Designing a minibinder against an Enterococcus faecalis transcriptional regulator

The site on this Enterococcus faecalis transcriptional regulator posed a problem of mixed chemistry. Aromatic and aliphatic side chains lay among polar and charged ones, so a binder had to cover greasy surface without stranding groups that needed water or a hydrogen-bond partner. All the structures and outcomes described here were computed, and none was measured.

Target sequence: MSVLILPTIRTNNFIDKEHLRKIKHLWEINTLKIETQFSKGGSIVCIYHSYQKDFKSDYSMTICEEELLDKYFDKSNYWWKTYEVEQENQLGLVETWLKIWMEEEQKIIRRVYDFDYAVYHSNGQIEIRIATVK

Starting binder sequence: MKIKELIKKLEKYVDENDSEQAMELVSEVYDRAIEDDDPEAFKMLDKILERLFKNNPELYFLIQQVIYASYVQRRLKKFRKQ

Modelled complex:
């Protein structure tokens, strides 16, 4: 696997006062990359990785073109569950993450916490891909 | 409705711990604050978020995710032909 050389932020969902600022910065510095990718009809991934433990702990975020995901991250060790985000619902992304966390709490899924990613398609569709134990 | 009135309405929902109403309103508030490019609106929002961070970290997290999702969706619209 290649060494990750892409811009990356480190944050925490609950205790990082700079959480939103860091995320906005990450998207801002990737603006040209995102524009270029969408103009080709391609997709962008937002990768959640380097978890300290789980979603309550510190983790990192990286954005790249979908086709670069496999250069830096190995999907083959896990099973994957895909969650579709309701686009017409302004709360769709948040509700999808809440569903994922509820399913984990209820032991419906068993998350690995190596990496997970959201796929942002040029047509507006969004999917969340969660790594689960085989 | 004016941006400051929207922010006061958001603050009321936050103070009442009405997470559904706060989540539904906050994306509109941030969209309007960005469009107006009003630094006082952002200062008012920062104070609300700072209080939330201290007093209600679970709601703080939910609101941050809504703001993030709204920000991303707006950027995606600019990249698509509409």
């Amino acid at each position: 696997m290649s060494v990750l050389i892409l811009p990356t932020i480190r944050t925490n969902n609950f205790i990082d006062k700079e959480h939103l600022r860091k995320i906005k910065h990450l998207w801002e510095i990737n603006t040209l990359k995102i524009e270029t990718q969408f103009s080709k009809g391609g997709s962008i991934v937002c990768i959640y990785h380097s978890y300290q433990k789980d979603f309550k702990s510190d983790y990192s975020m990286t954005i790249c073109e979908e086709e670069l995901l496999d250069k830096y991250f190995d999907k083959s060790n896990y099973w994957w569950k895909t969650y579709e985000v309701e686009q017409e619902n302004q709360l769709g992304l948040v509700e999808t993450w809440l569903k994922i966390w509820m399913e984990e709490e209820q032991k419906i899924i068993r998350r690995v916490y190596d990496f997970d990613y959201a796929v942002y398609h040029s047509n507006g569709q969004i999917e969340i891909r969660i790594a689960t134990v085989k | 409705m004016k941006i400051k009135e929207l922010i006061k309405k958001l603050e009321k929902y936050v103070d009442e711990n009405d997470s559904e109403q706060a989540m539904e309103l906050v994306s509109e508030v941030y969209d309007r604050a960005i469009e107006d490019d009003d630094p006082e609106a952002f200062k008012m929002l920062d104070k609300i978020l700072e209080r939330l961070f201290k007093n209600n970290p679970e709601l703080y997290f939910l609101i941050q995710q809504v703001i993030y999702a709204s920000y991303v969706q707006r950027r995606l619209k600019k990249f698509r032909k509409q």

The 82-residue binder met the target mainly through its fourth helix, which ran from target Phe14 and Trp101, past Trp27, to Phe38 and Tyr120. Each candidate was made from, and compared with, the best design so far, called the parent sequence. All replacements were in the binder.

Candidate 1. V72P was computed to be strongly unfavorable. Binder Val72, midway along the fourth helix, had rested against target Trp27 and Tyr120, and with proline there the complex could not be modelled reliably. Proline lacks the amide hydrogen needed for helical hydrogen bonding, so it probably distorted the main binding helix.

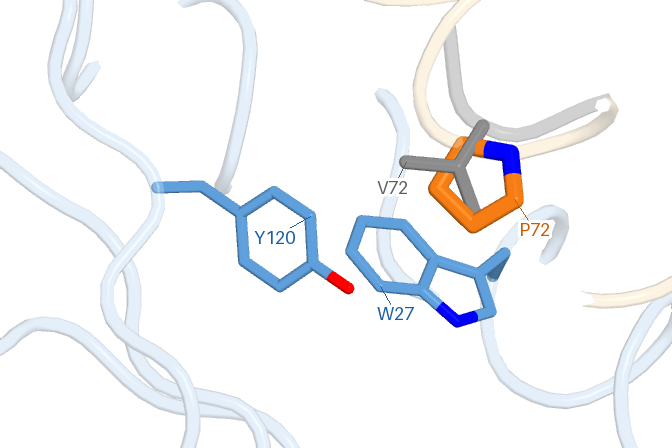
V72P is shown beside target Trp27 and Tyr120, with the old side chain in gray, the new one in orange and target residues in blue. Each close-up shows one of several predicted models, with close polar atoms joined by dashes; some don't hold up in repeat predictions, and the text doesn't count them.

Candidate 2. For F61K, the computed effect was unfavorable. Early in the same helix, binder Phe61 had touched target Asn13, Phe14 and Trp101. The lysine variant gave no dependable binding arrangement, so its contacts were unknown, but a charged group plausibly suited this largely aromatic patch poorly.

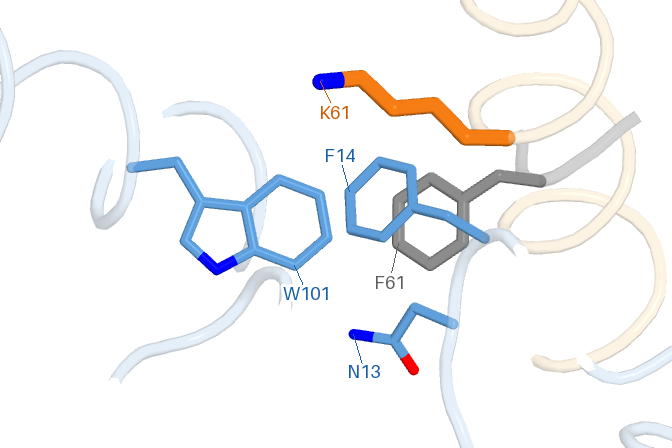
F61K is shown with target Asn13, Phe14 and Trp101.

Candidate 3. Combining F61K with R75M was computed to be unfavorable. Binder Arg75 had lain against target Glu28 and hydrogen-bonded to target Thr31, a polar role that methionine was ill equipped to fill. The placement of the binder was again uncertain. Because F61K had been unfavorable alone, the comparison revealed little about R75M except that it brought no rescue.

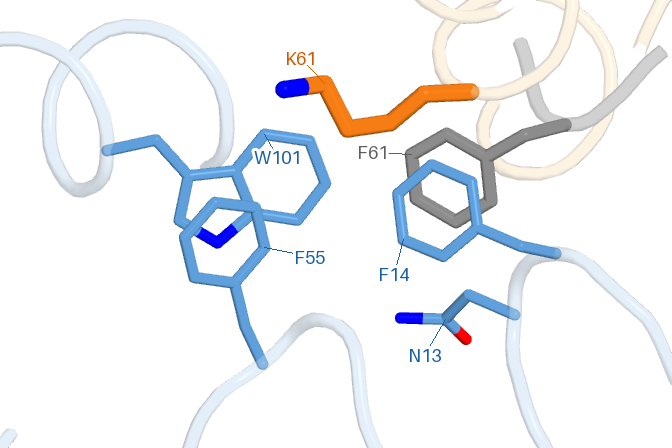
F61K is shown among target Asn13, Phe14, Phe55 and Trp101.

Candidate 4. A69M together with Y71P was computed to be highly unfavorable. Binder Ala69 had sat against target Leu93, and binder Tyr71 against target Lys24 and Trp27. No trustworthy complex emerged. A proline within the helix was the likelier cause, although the larger methionine might also have crowded its surroundings.

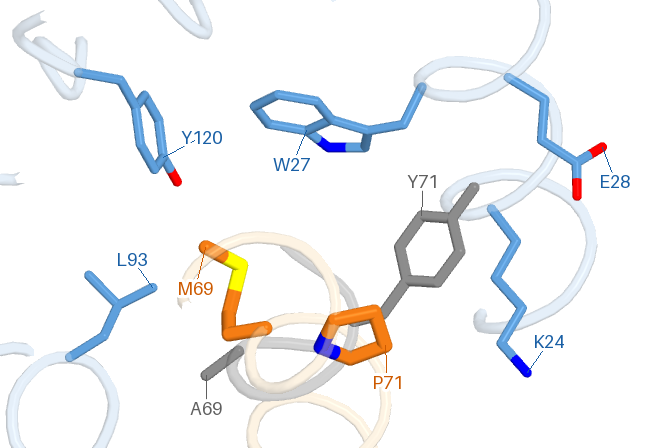
A69M and Y71P are shown with target Lys24, Trp27, Glu28, Leu93 and Tyr120.

Candidate 5. The pair Y68E and Y71F was computed to be favorable. Binder Tyr68 had touched target Ile23 and Trp27; glutamate kept the Ile23 contact, left Trp27 and formed a hydrogen bond to target His19. Binder Phe71 met target Lys24 and Trp27 just as tyrosine had, suggesting that the hydroxyl was dispensable. Binder Gln64 also gained a hydrogen bond to the backbone of target Asn13. The new polar contacts offered a reasonable explanation, but neither replacement could be credited separately. Both entered the parent sequence.

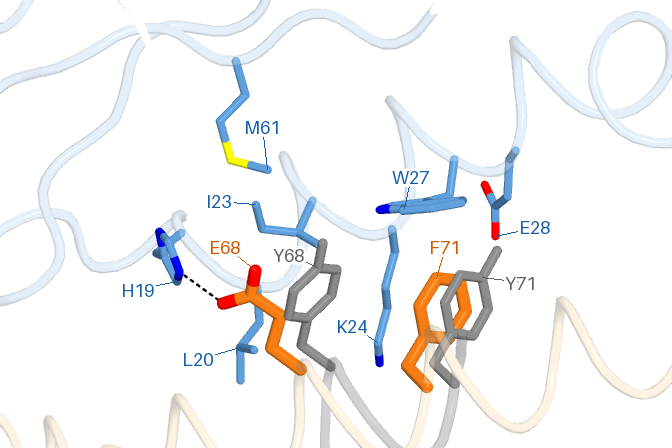
Y68E and Y71F are shown with target His19, Leu20, Ile23, Lys24 and Trp27.

Candidate 6. F61I had an unfavorable computed effect. Isoleucine reached the same target residues as phenylalanine, namely Asn13, Phe14 and Trp101, so the local contacts did not explain the result. Farther along the helix, binder Glu68 lost its hydrogen bond to target His19, which may have reflected a small shift in how the helix sat.

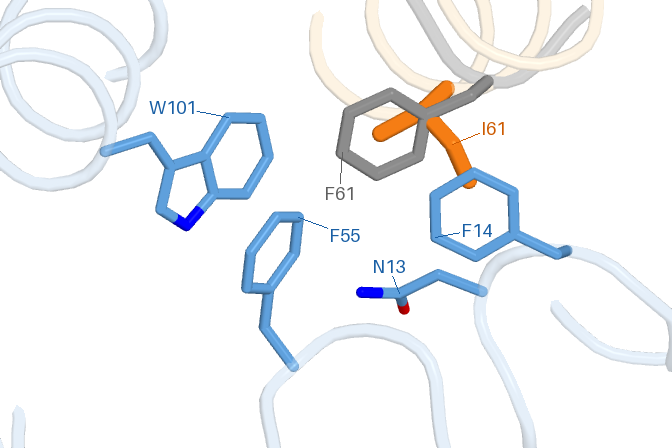
F61I is shown near target Asn13, Phe14, Phe55 and Trp101.

Candidate 7. Computation rated L76G as strongly unfavorable. Binder Leu76, toward the end of the fourth helix, had nestled among target Trp27, Phe38 and Tyr120. With glycine, the binder could not be positioned with confidence. Removing the side chain presumably left this aromatic pocket empty, and the flexibility of glycine may also have weakened the helix.

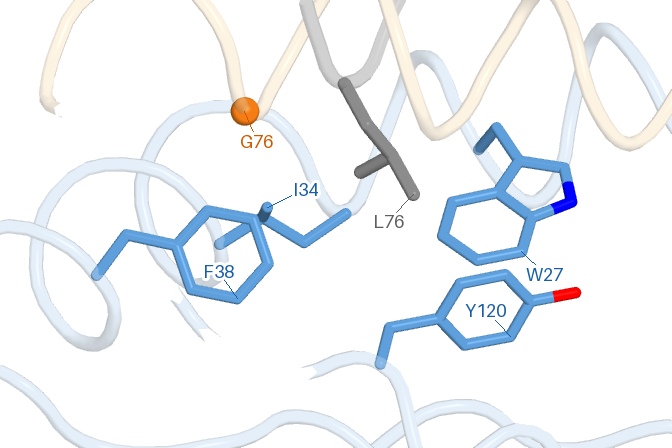
L76G is shown with target Trp27, Ile34, Phe38 and Tyr120.

Candidate 8. F61E with L76Q was computed to be very unfavorable. Binder Glu61 stayed by target Asn13 and Phe14 but lost Trp101. Binder Gln76 left target Trp27, kept Phe38 and Tyr120, reached Gly124 and Ile126, and hydrogen-bonded to the backbone of target His121 and Gln125. Meanwhile, the hydrogen bonds from binder Gln64 and Glu68 disappeared, as did the contact between binder Arg75 and target Glu28. The new bonds apparently did not repay these losses and the cost of putting polar groups against nonpolar surface, though the share of each replacement was unknown.

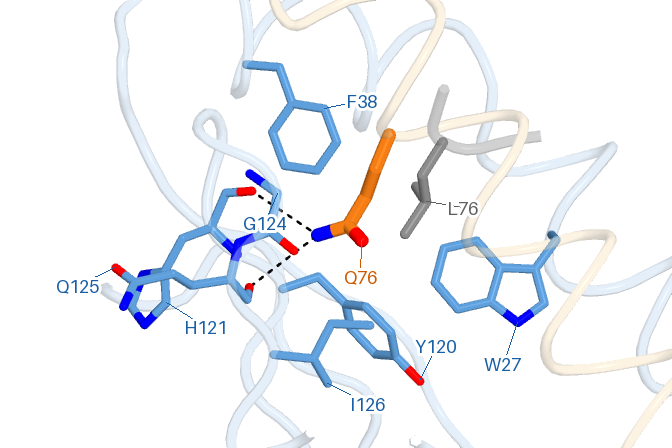
L76Q is shown with target Trp27, Phe38, Tyr120, His121, Gly124, Gln125 and Ile126.

Candidate 9. The computed effect of F61V was favorable. Valine retained target Asn13 and Phe14 and gave up Trp101, so the gain did not come from reaching more of the target. Unlike the similar but larger isoleucine, it left the bond between binder Glu68 and target His19 intact. A compact nonpolar residue may have let the helix settle more comfortably, although the contacts did not establish this. Val61 was carried into the parent sequence.

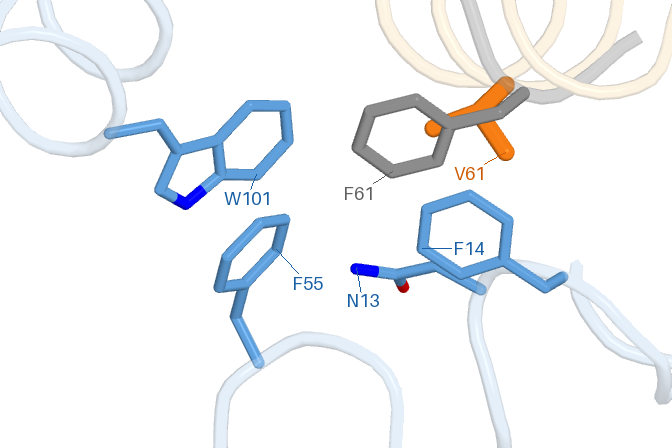
F61V is shown alongside target Asn13, Phe14, Phe55 and Trp101.

Candidate 10. L76F was computed to be unfavorable. In the parent sequence, binder Leu76 touched target Trp27, Ile34, Phe38 and Tyr120. Phenylalanine kept the last two but exchanged Trp27 and Ile34 for His121, Gly124 and Ile126. Binder Val72 and Gln73 gained contact with target Leu93, and Gln73 bonded to the backbone of target Asn89, while binder Gln65 lost target Val94. The ring seemed to fit the pocket less well than leucine, despite the added contacts.

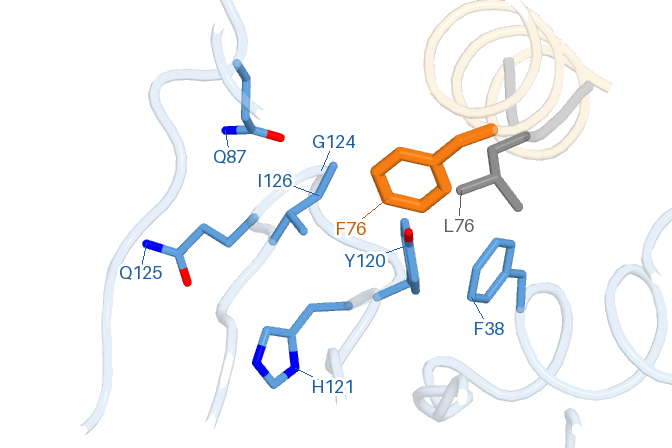
L76F is shown with target Phe38, Tyr120, His121, Gly124 and Ile126.

Candidate 11. Introducing F71P and V72P gave a strongly unfavorable computed result. Binder Phe71 and Val72 had both touched target Trp27, with Phe71 also meeting Lys24 and Val72 meeting Tyr120. No reliable complex was predicted. As with V72P alone, disruption of the helix was the probable cause.

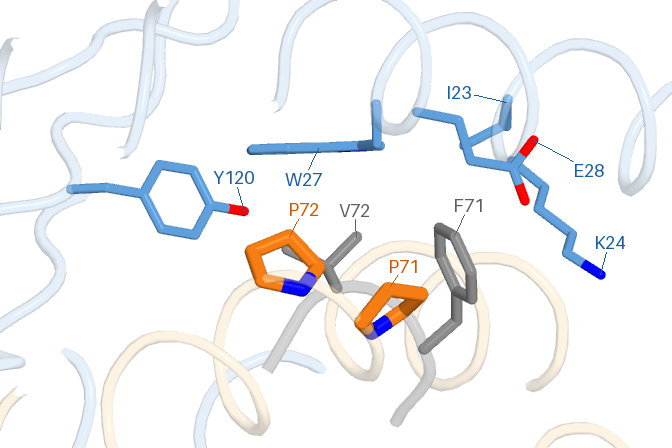
F71P and V72P are shown with target Ile23, Lys24, Trp27, Glu28 and Tyr120.

Candidate 12. Q65L with F79I was computed to be about neutral. Binder Leu65 touched target Val94 and Trp101, as glutamine had in the parent sequence. Near the end of the helix, binder Phe79 had covered target Thr31, Glu35 and Phe38, whereas isoleucine met Ile34 and Glu35. Binder Arg80 gained hydrogen bonds to the backbone of target His121 and Ser122. The replacements might each have mattered little or might have offset one another, and neither was kept.

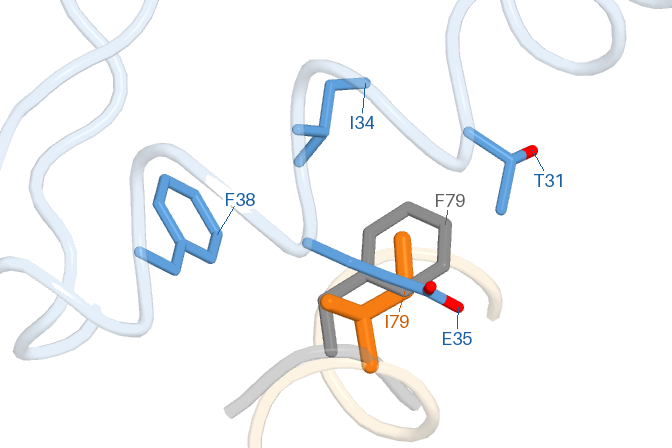
F79I is shown with target Thr31, Ile34, Glu35 and Phe38.

Candidate 13. For E68N, the computed outcome was strongly unfavorable. Asparagine preserved both the hydrogen bond to target His19 and the contact with target Ile23, although binder Arg75 lost touch with target Trp27. These modest differences hardly accounted for so large an effect. Asparagine is shorter than glutamate and uncharged, and either property could have mattered.

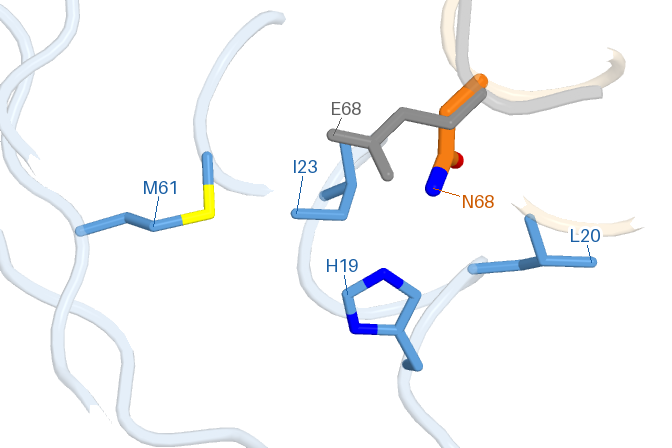
E68N is shown with target His19, Leu20, Ile23 and Met61.

Candidate 14. F79W was computed to be unfavorable. Tryptophan kept the contacts of binder Phe79 with target Thr31, Glu35 and Phe38 and added Trp27 and Ile34. At the same time, binder Arg75 and Leu76 both lost target Trp27. The bulkier ring appeared to gain its contacts at the expense of its neighbors.

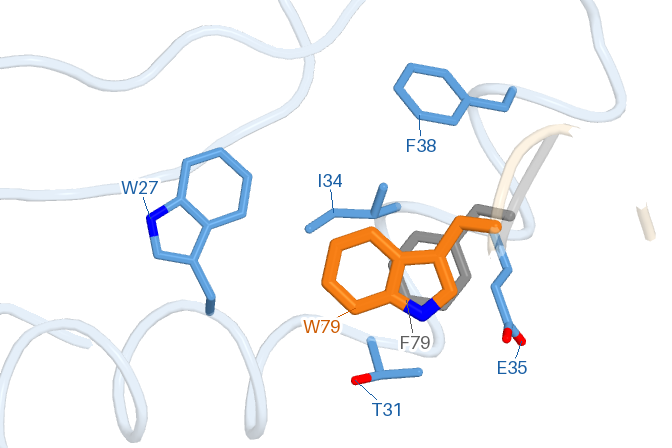
F79W is shown with target Trp27, Thr31, Ile34, Glu35 and Phe38.

Candidate 15. Computation found E68D to be highly unfavorable. Aspartate still bonded to target His19 and touched target Ile23. However, binder Gln64 lost its bond to the backbone of target Asn13 and binder Arg75 lost target Trp27, while binder Phe53 gained target Phe14. Since aspartate retained the negative charge, charge alone was not enough. The shorter aspartate and asparagine may both have reached His19 only by shifting the helix, and both also favor helices less than glutamate does.

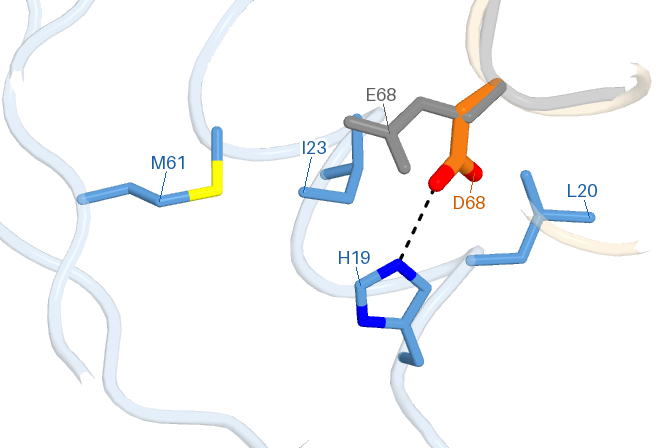
E68D is shown near target His19, Leu20, Ile23 and Met61.

Candidate 16. Q65M was computed to be favorable. Binder Gln65 had lain against target Val94 and Trp101; methionine kept both and extended to Trp97. Binder Gln73 also gained contact with target Ile126. A flexible, nonpolar side chain probably suited this tryptophan-rich surface better than an amide. Leucine, tried only alongside F79I, had not reached Trp97. Met65 joined the parent sequence.

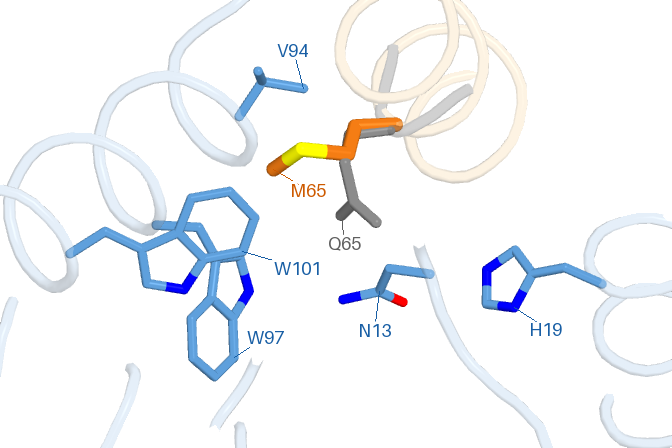
Q65M is shown with target Asn13, His19, Val94, Trp97 and Trp101.

Candidate 16 was the best design overall, carrying F61V, Q65M, Y68E and Y71F. It was computed to be far more favorable than the starting binder, and its interface was predicted with confidence.

Final binder sequence: MKIKELIKKLEKYVDENDSEQAMELVSEVYDRAIEDDDPEAFKMLDKILERLFKNNPELYVLIQMVIEASFVQRRLKKFRKQ

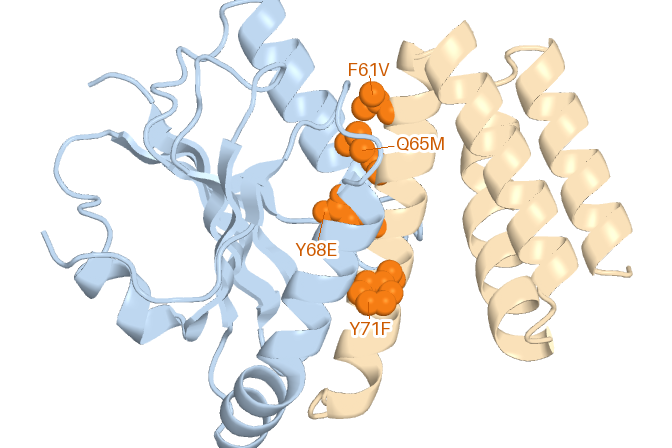
The whole final complex is shown with the target in pale blue, the binder in pale orange and the side chains that differ from the start as orange spheres.

The predictions favored a binder that laid an unbroken helix along this site, with side chains matched in size as well as chemistry. At one end, they favored a small nonpolar valine at binder position 61, beside target Phe14, and methionine at 65, against target Val94, Trp97 and Trp101. At binder position 68 they favored glutamate, which bonded to target His19 while lying along Ile23.

In the middle, binder Phe71 and Val72 supplied nonpolar cover for target Trp27. At the far end, the predictions favored leucine at binder position 76, among target Trp27, Ile34, Phe38 and Tyr120, and phenylalanine over tryptophan at 79. Binder Arg75 and Gln64 provided hydrogen bonds to target Thr31 and the Asn13 backbone, although neither was varied alone.

The predictions argued against proline within the helix, lysine or isoleucine at binder position 61, shorter polar residues at 68, and glycine or phenylalanine at 76. Added contacts were no guarantee of better predicted binding, especially when neighboring residues lost theirs.